The starting design was a 63-residue minibinder directed at an SHS2 domain-containing protein from Streptomyces.

Target sequence: MTYAVADLGGGTTEVSVVADGVVQMTGYAGGGEASVGEFTPAQARELATALVRAADEAENLAPSEPVSVKAQDLRRGDVRDGDRSMTVDRVKVDEAISTAHVTWKSDAGRTWTQSYAMDTDIRLRRRGPQAAG

Starting design: GFYFDPGETPEEREFVRALNAILRREYRRDRKRFGKREALRRMNRLQDALAPLREDVIDAMNQ

This is the structural model for those sequences.
């Protein structure tokens, strides 16, 4: 099974399993073979993480220091600081029990809900867009 | 709510059930030791640590 991604220069990068325990990545620049790399599964996962982080930086997202936000102040689109991108999908504050119910969404699209004390500090990689006033 | 939502396949559901059993066990222990509010705080910290693992494992199951 070969996976392929087109690049900006008209080339492609192909990824495949070429042997037990070996992932191969081949870059083609303008139709010619440019490079070949072989990785263990662990190295391939490490590379995937690096690519995601680089893509976030390239989108001109504030690549700067994480910010801490109280759970009650989370908003849709806030991205949690951590190894996997987890984005706030929804926040429901229940002041009667001093609780913020936060629905997280992973980069794979799966959601789950956690309940935090309203004043819990949550570290964010970046803030989501503000709602139009 | 309080725990991870179950997965879609039987394998995913079994794995998530195991994660939720860990969360439940620790919450019960912490509730007796520290009270409800502190137990919830500790459970949320544990769930935060387990969330990336859940995603990695389920992703691997779907390859």
């Amino acid at each position: 099974m070969t996976y392929a991604v087109a690049d900006l220069g008209g080339g492609t990068t192909e990824v495949s399993v070429v042997a037990d325990g070996v992932v191969q990545m081949t870059g083609y620049a303008g139709g010619g073979e440019a490079s070949v790399g072989e990785f263990t599964p662990a190295q391939a996962r490490e590379l995937a993480t690096a690519l995601v982080r680089a893509a976030d930086e390239a989108e001109n997202l504030a690549p700067s220091e994480p910010v801490s936000v109280k759970a009650q102040d989370l908003r849709r689109g806030d991205v949690r600081d951590g190894d996997r991108s987890m984005t706030v999908d929804r926040v429901k504050v229940d002041e009667a029990i001093s609780t913020a119910h936060v629905t997280w969404k992973s980069d794979a699209g799966r959601t789950w809900t956690q309940s935090y004390a309203m004043d819990t500090d949550i570290r964010l990689r970046r803030r989501g867009p503000q709602a139009a006033g | 709510g309080f725990y991870f939502d179950p997965g879609e396949t039987p394998e995913e559901r079994e794995f998530v059930r195991a994660l939720n059993a860990i969360l439940r066990r620790e919450y019960r222990r912490d509730r007796k030791r520290f009270g409800k509010r502190e137990a919830l705080r500790r459970m949320n910290r544990l769930q935060d640590a387990l969330a990336p693992l859940r995603e990695d494992v389920i992703d691997a199951m779907n390859q």

The binder rested its second helix across the target's strands. Binder residues N44 and D48 hydrogen-bonded to the Q114–Y116 stretch, while A51 and the N-terminal loop's F4 lay against target W112. Acidic D48, E55, D56 and D59 formed salt bridges among target arginines R80, R84 and R110. Throughout, residues numbered 80 or higher belong to the target, and lower numbers to the binder.

All structures and binding outcomes here were predicted by computer, not measured. Each mutant was built on and compared with the template, the best design so far, and its substitutions were carried forward only if it became the new template.

## Mutant 1

Per the model, Q47→H + E55→I probably lowered affinity sharply. Q47 had rested against Q114, while E55 had paired with R110 and hydrogen-bonded to S106, which isoleucine's side chain cannot do. The mutant could not be placed reliably, so its new contacts were unknown.

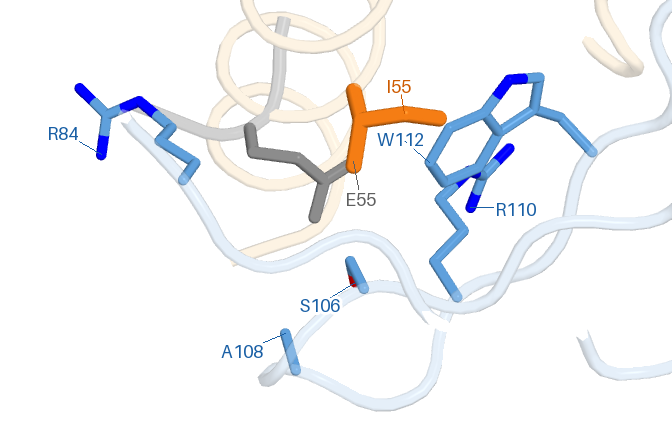
E55→I near target R84, S106, R110 and W112, with the old side chain gray, the new one orange and target residues blue. Only one of the repeated predictions is pictured each time, with dashes for its possible hydrogen bonds; only those that persist from model to model count as bonds in the text.

## Mutant 2

In the template, D48→P + R54→D seemed highly unfavorable to predicted binding. No dependable pose emerged. Aspartate at 54 might have relieved repulsion from R110, but proline removed the carboxylate that engaged R80, Q114 and Y116, and may have distorted the helix.

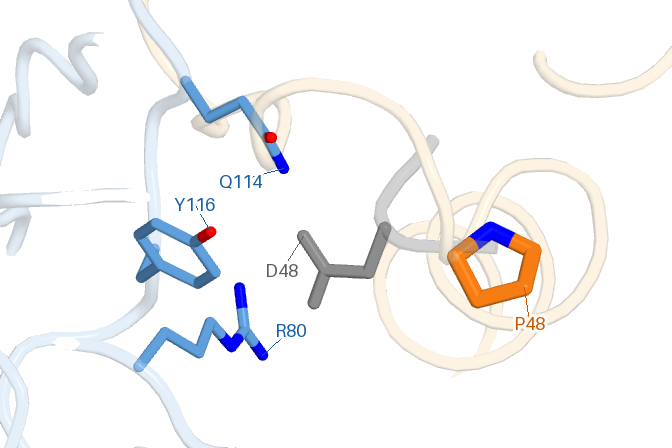
D48→P near target R80, Q114 and Y116, with the mutant laid onto the template's pose.

## Mutant 3

Introducing N44→R + D48→L produced a large loss in computed binding. The mutant's position was uncertain. Leucine could not pair with R80, and a long arginine may have been a poor substitute for the short amide that met the S115 backbone.

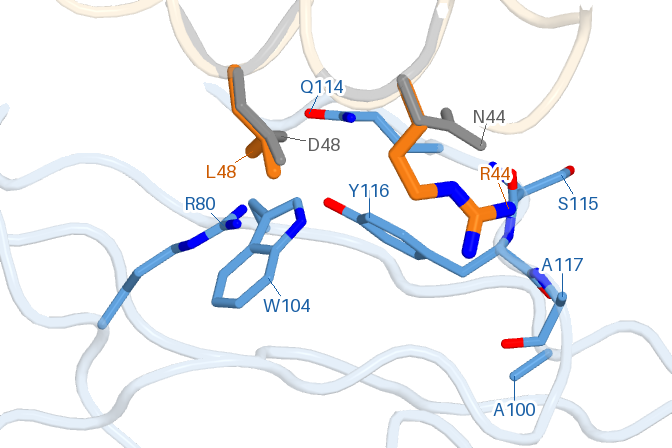
D48→L and N44→R near target R80 and Q114–A117, with the mutant laid onto the template's pose.

## Mutant 4

Set against the template, K36→Q + I58→V was predicted to bind far better. K36 had made no stable contact, whereas glutamine, able both to donate and to accept hydrogen bonds, engaged T99 and the I97 backbone. Valine kept isoleucine's contact with R110.

Elsewhere, binder Y3 and D5 formed backbone hydrogen bonds with T113 and T111, much as neighboring strands do, and L40 settled against S115. E55 lost its R84 contact and a backbone hydrogen bond to R110. The loop pairing plausibly contributed to the gain, though neither substitution could be credited alone. This mutant became the template.

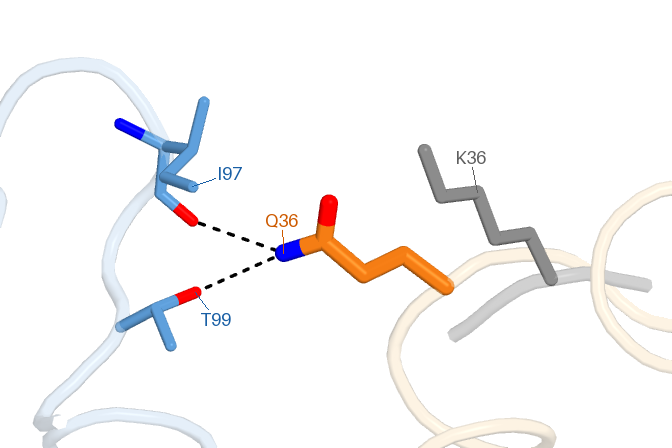
K36→Q beside target I97 and T99.

## Mutant 5

According to the model, L40→Y + V58→I probably reduced affinity greatly. The larger side chains kept the same partners, S115 and R110 respectively. However, Q36 lost its hydrogen bonds, R54 lost one to the T111 backbone, and E55 approached the like-charged D107, suggesting an unfavorable shift of the helix.

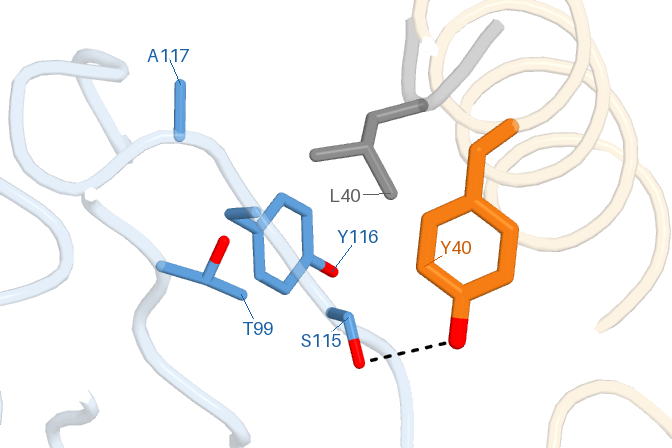
L40→Y beside target T99 and S115–A117.

## Mutant 6

P52→Y + R54→Y appeared unfavorable to modelled binding. The tyrosines kept contact with R84 and R110 respectively, but position 54 no longer hydrogen-bonded to T111. E55 also switched its salt bridge from R110 to R84, perhaps a poorer arrangement.

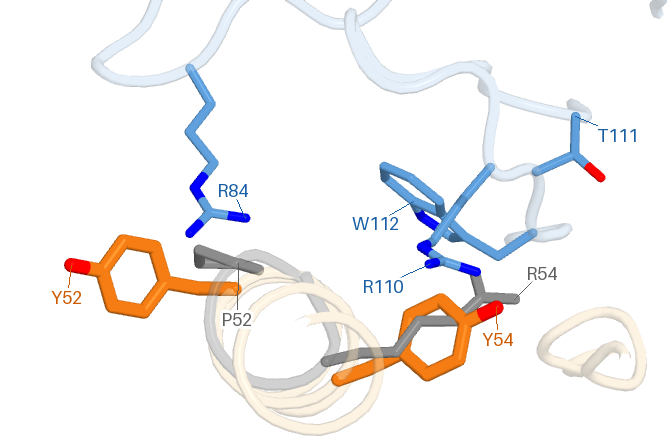
R54→Y and P52→Y near target R84 and R110–W112.

## Mutant 7

Y3→H + E55→Y brought a steep predicted loss in binding. Histidine preserved the backbone pairing with T113. Y55 spread across R84, S106, R110 and W112 but gave up the S106 hydrogen bond and R110 salt bridge, while R54 released T111. Broader contact apparently did not replace charge complementarity.

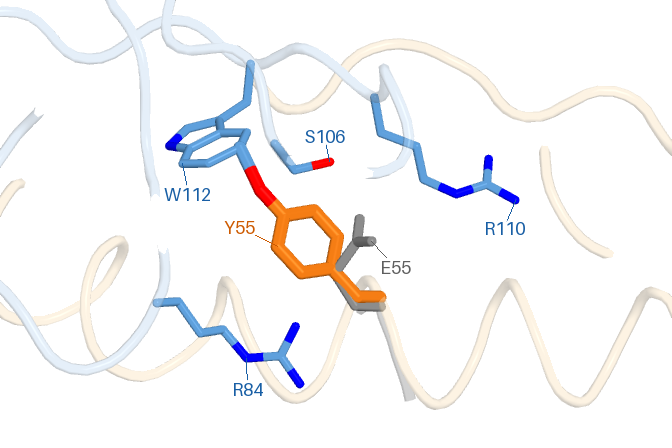
E55→Y among target R84, S106, R110 and W112, with the old binder laid onto the new pose.

## Mutant 8

The F4→Q + R37→F mutant was far inferior to the template in predicted binding. Q4 still met W112, but without an aromatic ring. F37 lay against A117, having forfeited arginine's salt bridge with D119, and D56 lost its bridge to R84. Any of these changes could have contributed.

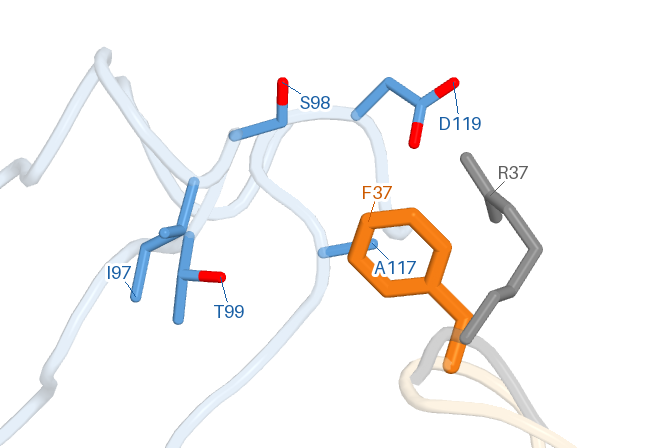
R37→F near target I97, T99, A117 and D119.

## Mutant 9

By the model's estimate, R37→M + Q47→N probably cut affinity severely. No trustworthy complex was obtained. Neutral methionine could not form the D119 salt bridge, and asparagine, one methylene shorter than glutamine, may have fallen short of the T113 backbone that Q47 had bonded.

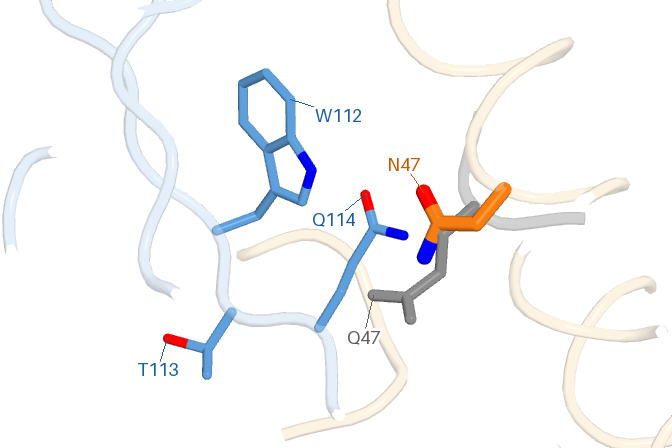
Q47→N beside target W112, T113 and Q114.

## Mutant 10

Placed in the template, F4→K + L40→R seemed very unfavorable to computed binding. Phenylalanine and leucine had nestled against W112 and S115, but K4 only grazed T111 and T113, and R40 only grazed T99. Y3 moved against W112 and the loop's backbone pairing was lost, suggesting that F4 had helped hold it in register.

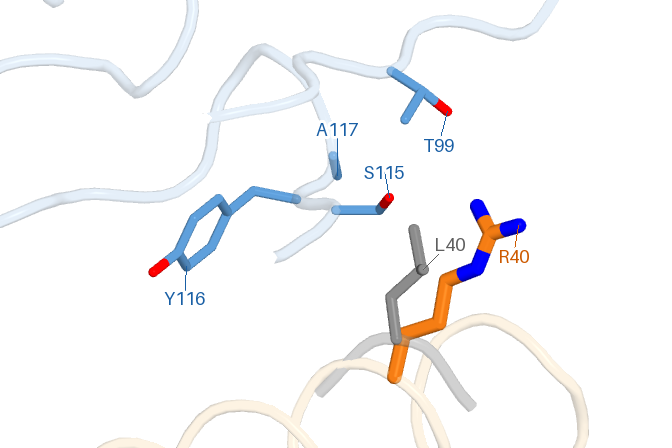
L40→R near target T99 and S115–A117.

## Mutant 11

N44→F + R54→Q caused a large drop in predicted binding. The pose was unresolved. In the template, N44 hydrogen-bonded to Q114 and the S115 backbone, a role that phenylalanine's ring cannot fill. Shortening R54 may also have disturbed its contacts with R110 and T111.

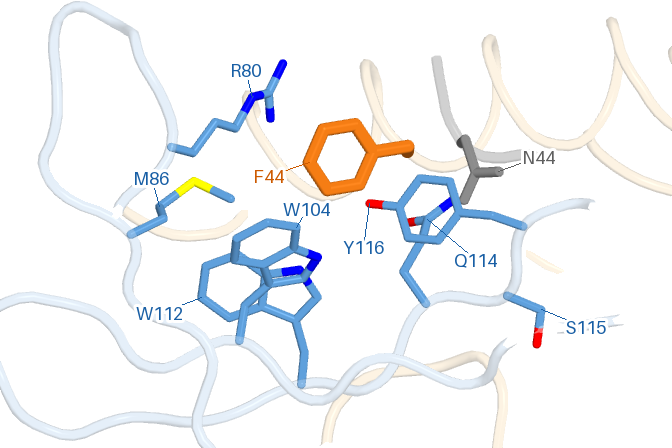
N44→F near target R80, W112 and Q114–Y116.

## Mutant 12

G1→H + F2→S was essentially indistinguishable from the template in modelled binding. Like glycine, H1 only brushed the target. Serine exchanged phenylalanine's packing against S115 for hydrogen bonds to it, possibly an even trade. The template was retained.

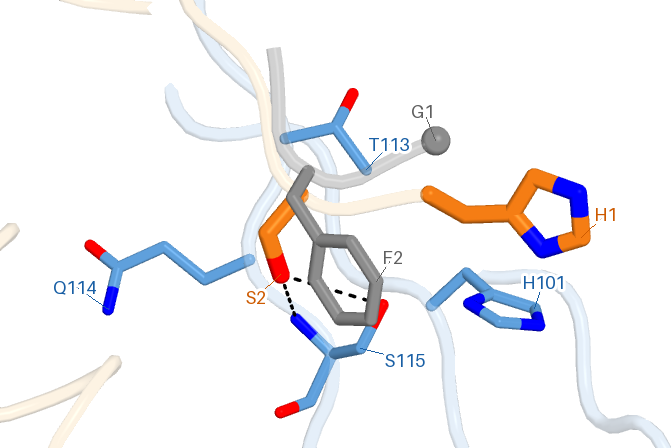
F2→S and G1→H near target H101 and T113–S115.

## Mutant 13

Per the model, N44→W + P52→Y probably weakened affinity drastically. Its placement was too doubtful to reveal contacts. Tryptophan may have been too bulky for the polar site that N44 occupied by Q114 and S115, although tyrosine's replacement of the proline beside R84 could also have contributed.

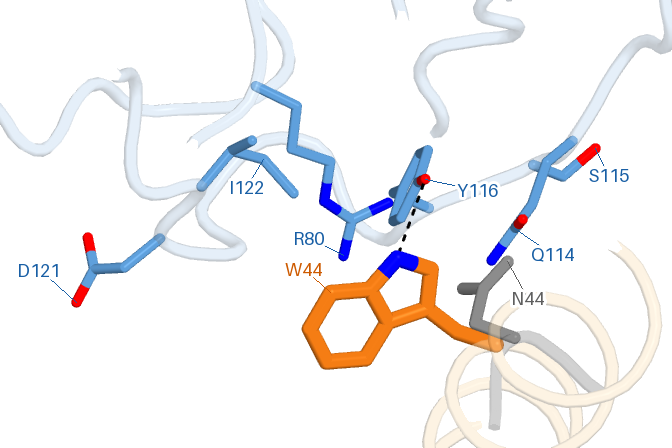
N44→W near target R80 and Q114–Y116.

## Mutant 14

D5→W + L40→Y appeared detrimental to predicted binding. W5 kept the backbone pairing with T111 but lost aspartate's additional hydrogen bond to it. Y40 covered T99 and S115–A117 and hydrogen-bonded to T99 in place of Q36. Its fit looked reasonable, which tentatively implicated position 5.

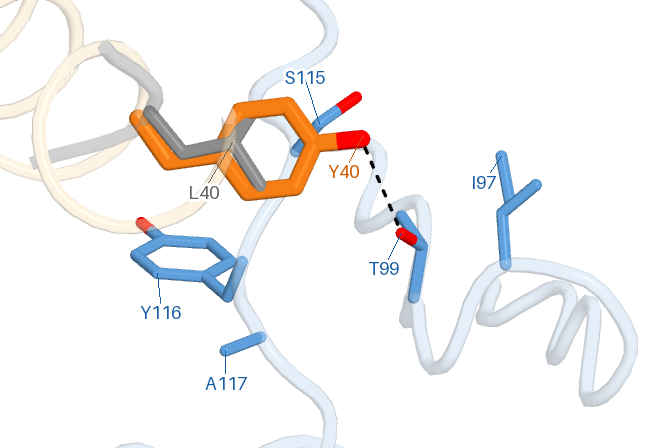
L40→Y near target I97, T99 and S115–A117.

## Mutant 15

Introducing G1→N + Q47→K produced a major loss in computed binding. The model found no convincing pose. Glycine had contributed little contact, whereas Q47 had lain against Q114 and bonded to the T113 backbone. Lysine may have suited that site poorly, and it added positive charge facing an arginine-rich surface.

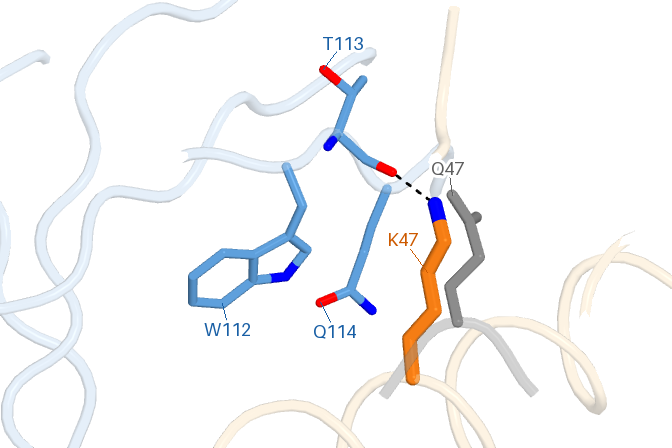
Q47→K beside target W112, T113 and Q114.

## Mutant 16

Compared with the template, D5→P + R37→Y was predicted to bind far less well. Proline, which has no backbone NH, lay against W112 instead of pairing with T111, and the Y3 pairing and Q36 hydrogen bonds also disappeared. Y37 met A117 but reduced the D119 salt bridge to a hydrogen bond. Both ends of this contact region thus seemed weakened.

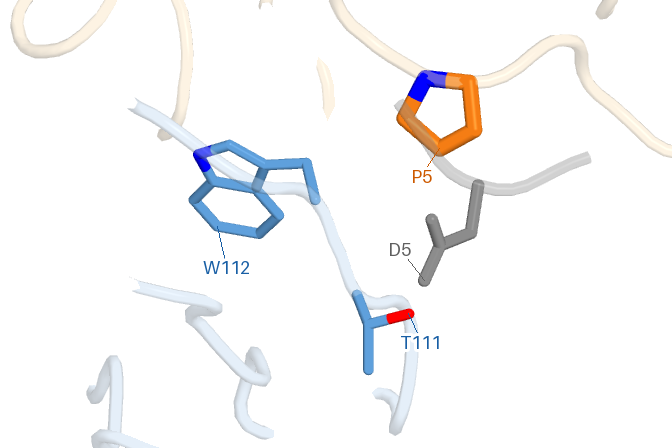
D5→P beside target T111 and W112.

## Mutant 17

In the model, G1→K + R54→H probably lowered affinity substantially. K1, like glycine, only skimmed the surface. The shorter H54 lost the T111 hydrogen bond and scarcely reached R110, and E55 lost its salt bridge there. Despite sharing R110's charge, R54 may have helped organize this region.

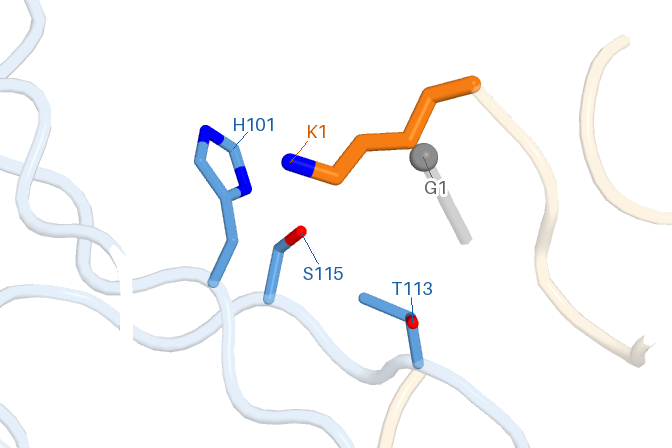
G1→K near target H101, T113 and S115.

## Mutant 18

G1→Q + L40→Y seemed favorable to predicted binding. Where glycine had made only glancing contact, Q1 rested against H101 and paired its backbone with S115, while F2 and Y3 gained contacts with Q114 and T113. Y40 extended leucine's S115 contact to T99, Y116 and A117, and took over the T99 hydrogen bond from Q36.

Because L40→Y had also appeared in two poorer mutants, its value apparently depended on its companions, and the longer loop pairing may have been decisive. This mutant became the template.

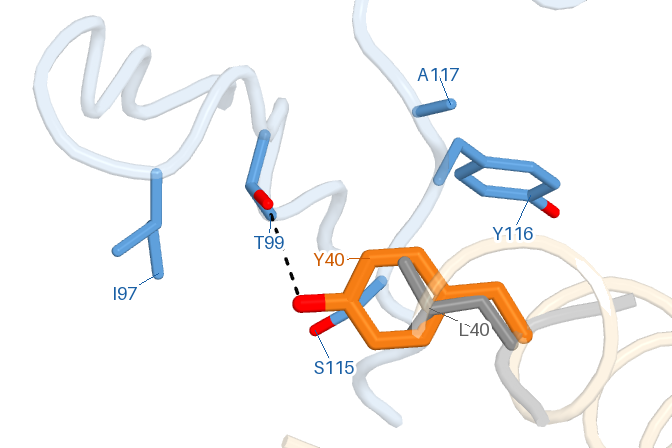
L40→Y beside target I97, T99 and S115–A117.

## Mutant 19

F4→A + E55→S produced a large predicted loss in binding. A4 scarcely reached W112, and S55 merely brushed R84, without glutamate's bonds to S106 and R110. Q1 and F2 also lost contacts. The small side chains were probably too short to support either site.

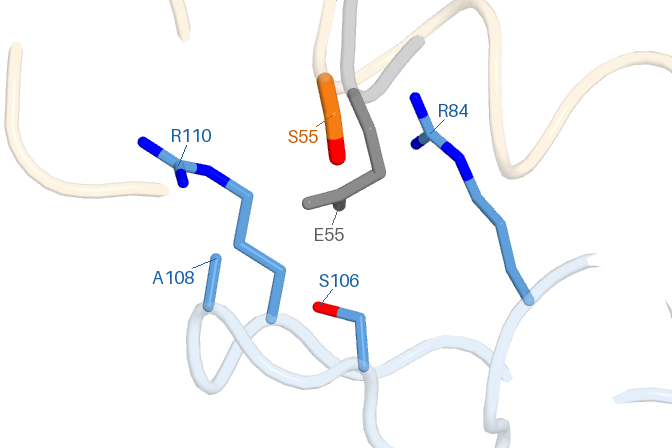
E55→S near target R84, S106, A108 and R110.

## The resulting design

Mutant 18 was the best design overall, carrying G1→Q + K36→Q + L40→Y + I58→V. It was predicted to bind far better than the starting design, with a confidently modelled interface.

Final sequence: QFYFDPGETPEEREFVRALNAILRREYRRDRKRFGQREAYRRMNRLQDALAPLREDVVDAMNQ

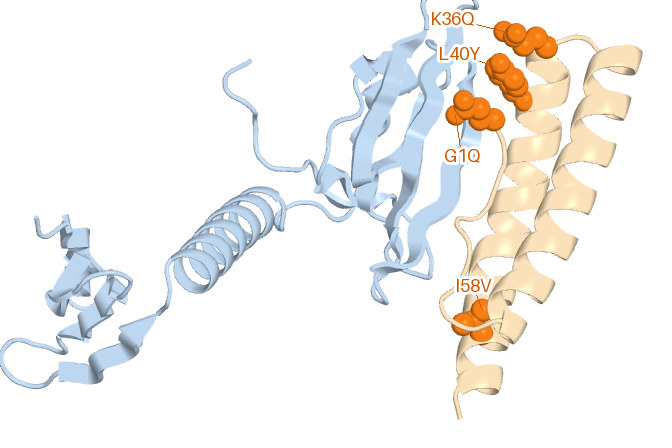
The whole final complex, with the target pale blue, the binder pale orange and side chains that differ from the start as orange spheres.

The predictions favored a binder that met the target's T111–S115 strand with both a loop and a helix. In the loop, positions 1, 3 and 5 paired through their backbones with S115, T113 and T111, and aromatic F4 lay against W112. Position 2 appeared more tolerant.

Along the helix, they favored amides at 36, 44 and 47 to hydrogen-bond with the target backbone, tyrosine at 40 when accompanied by Q1, and small side chains at 51, 52 and 58. The preferred charges complemented the target's: R37 faced D119, D48 faced R80, D56 faced R84, and E55 and D59 faced R110. R54 was the exception, since every mutant replacing it fared worse.

The predictions disfavored proline at 5 or 48, bulky residues at 44, loss of the ring at 4, and neutral replacements at 37, 48 or 55. Because every substitution was tested with a partner, these preferences remained inferences about individual positions.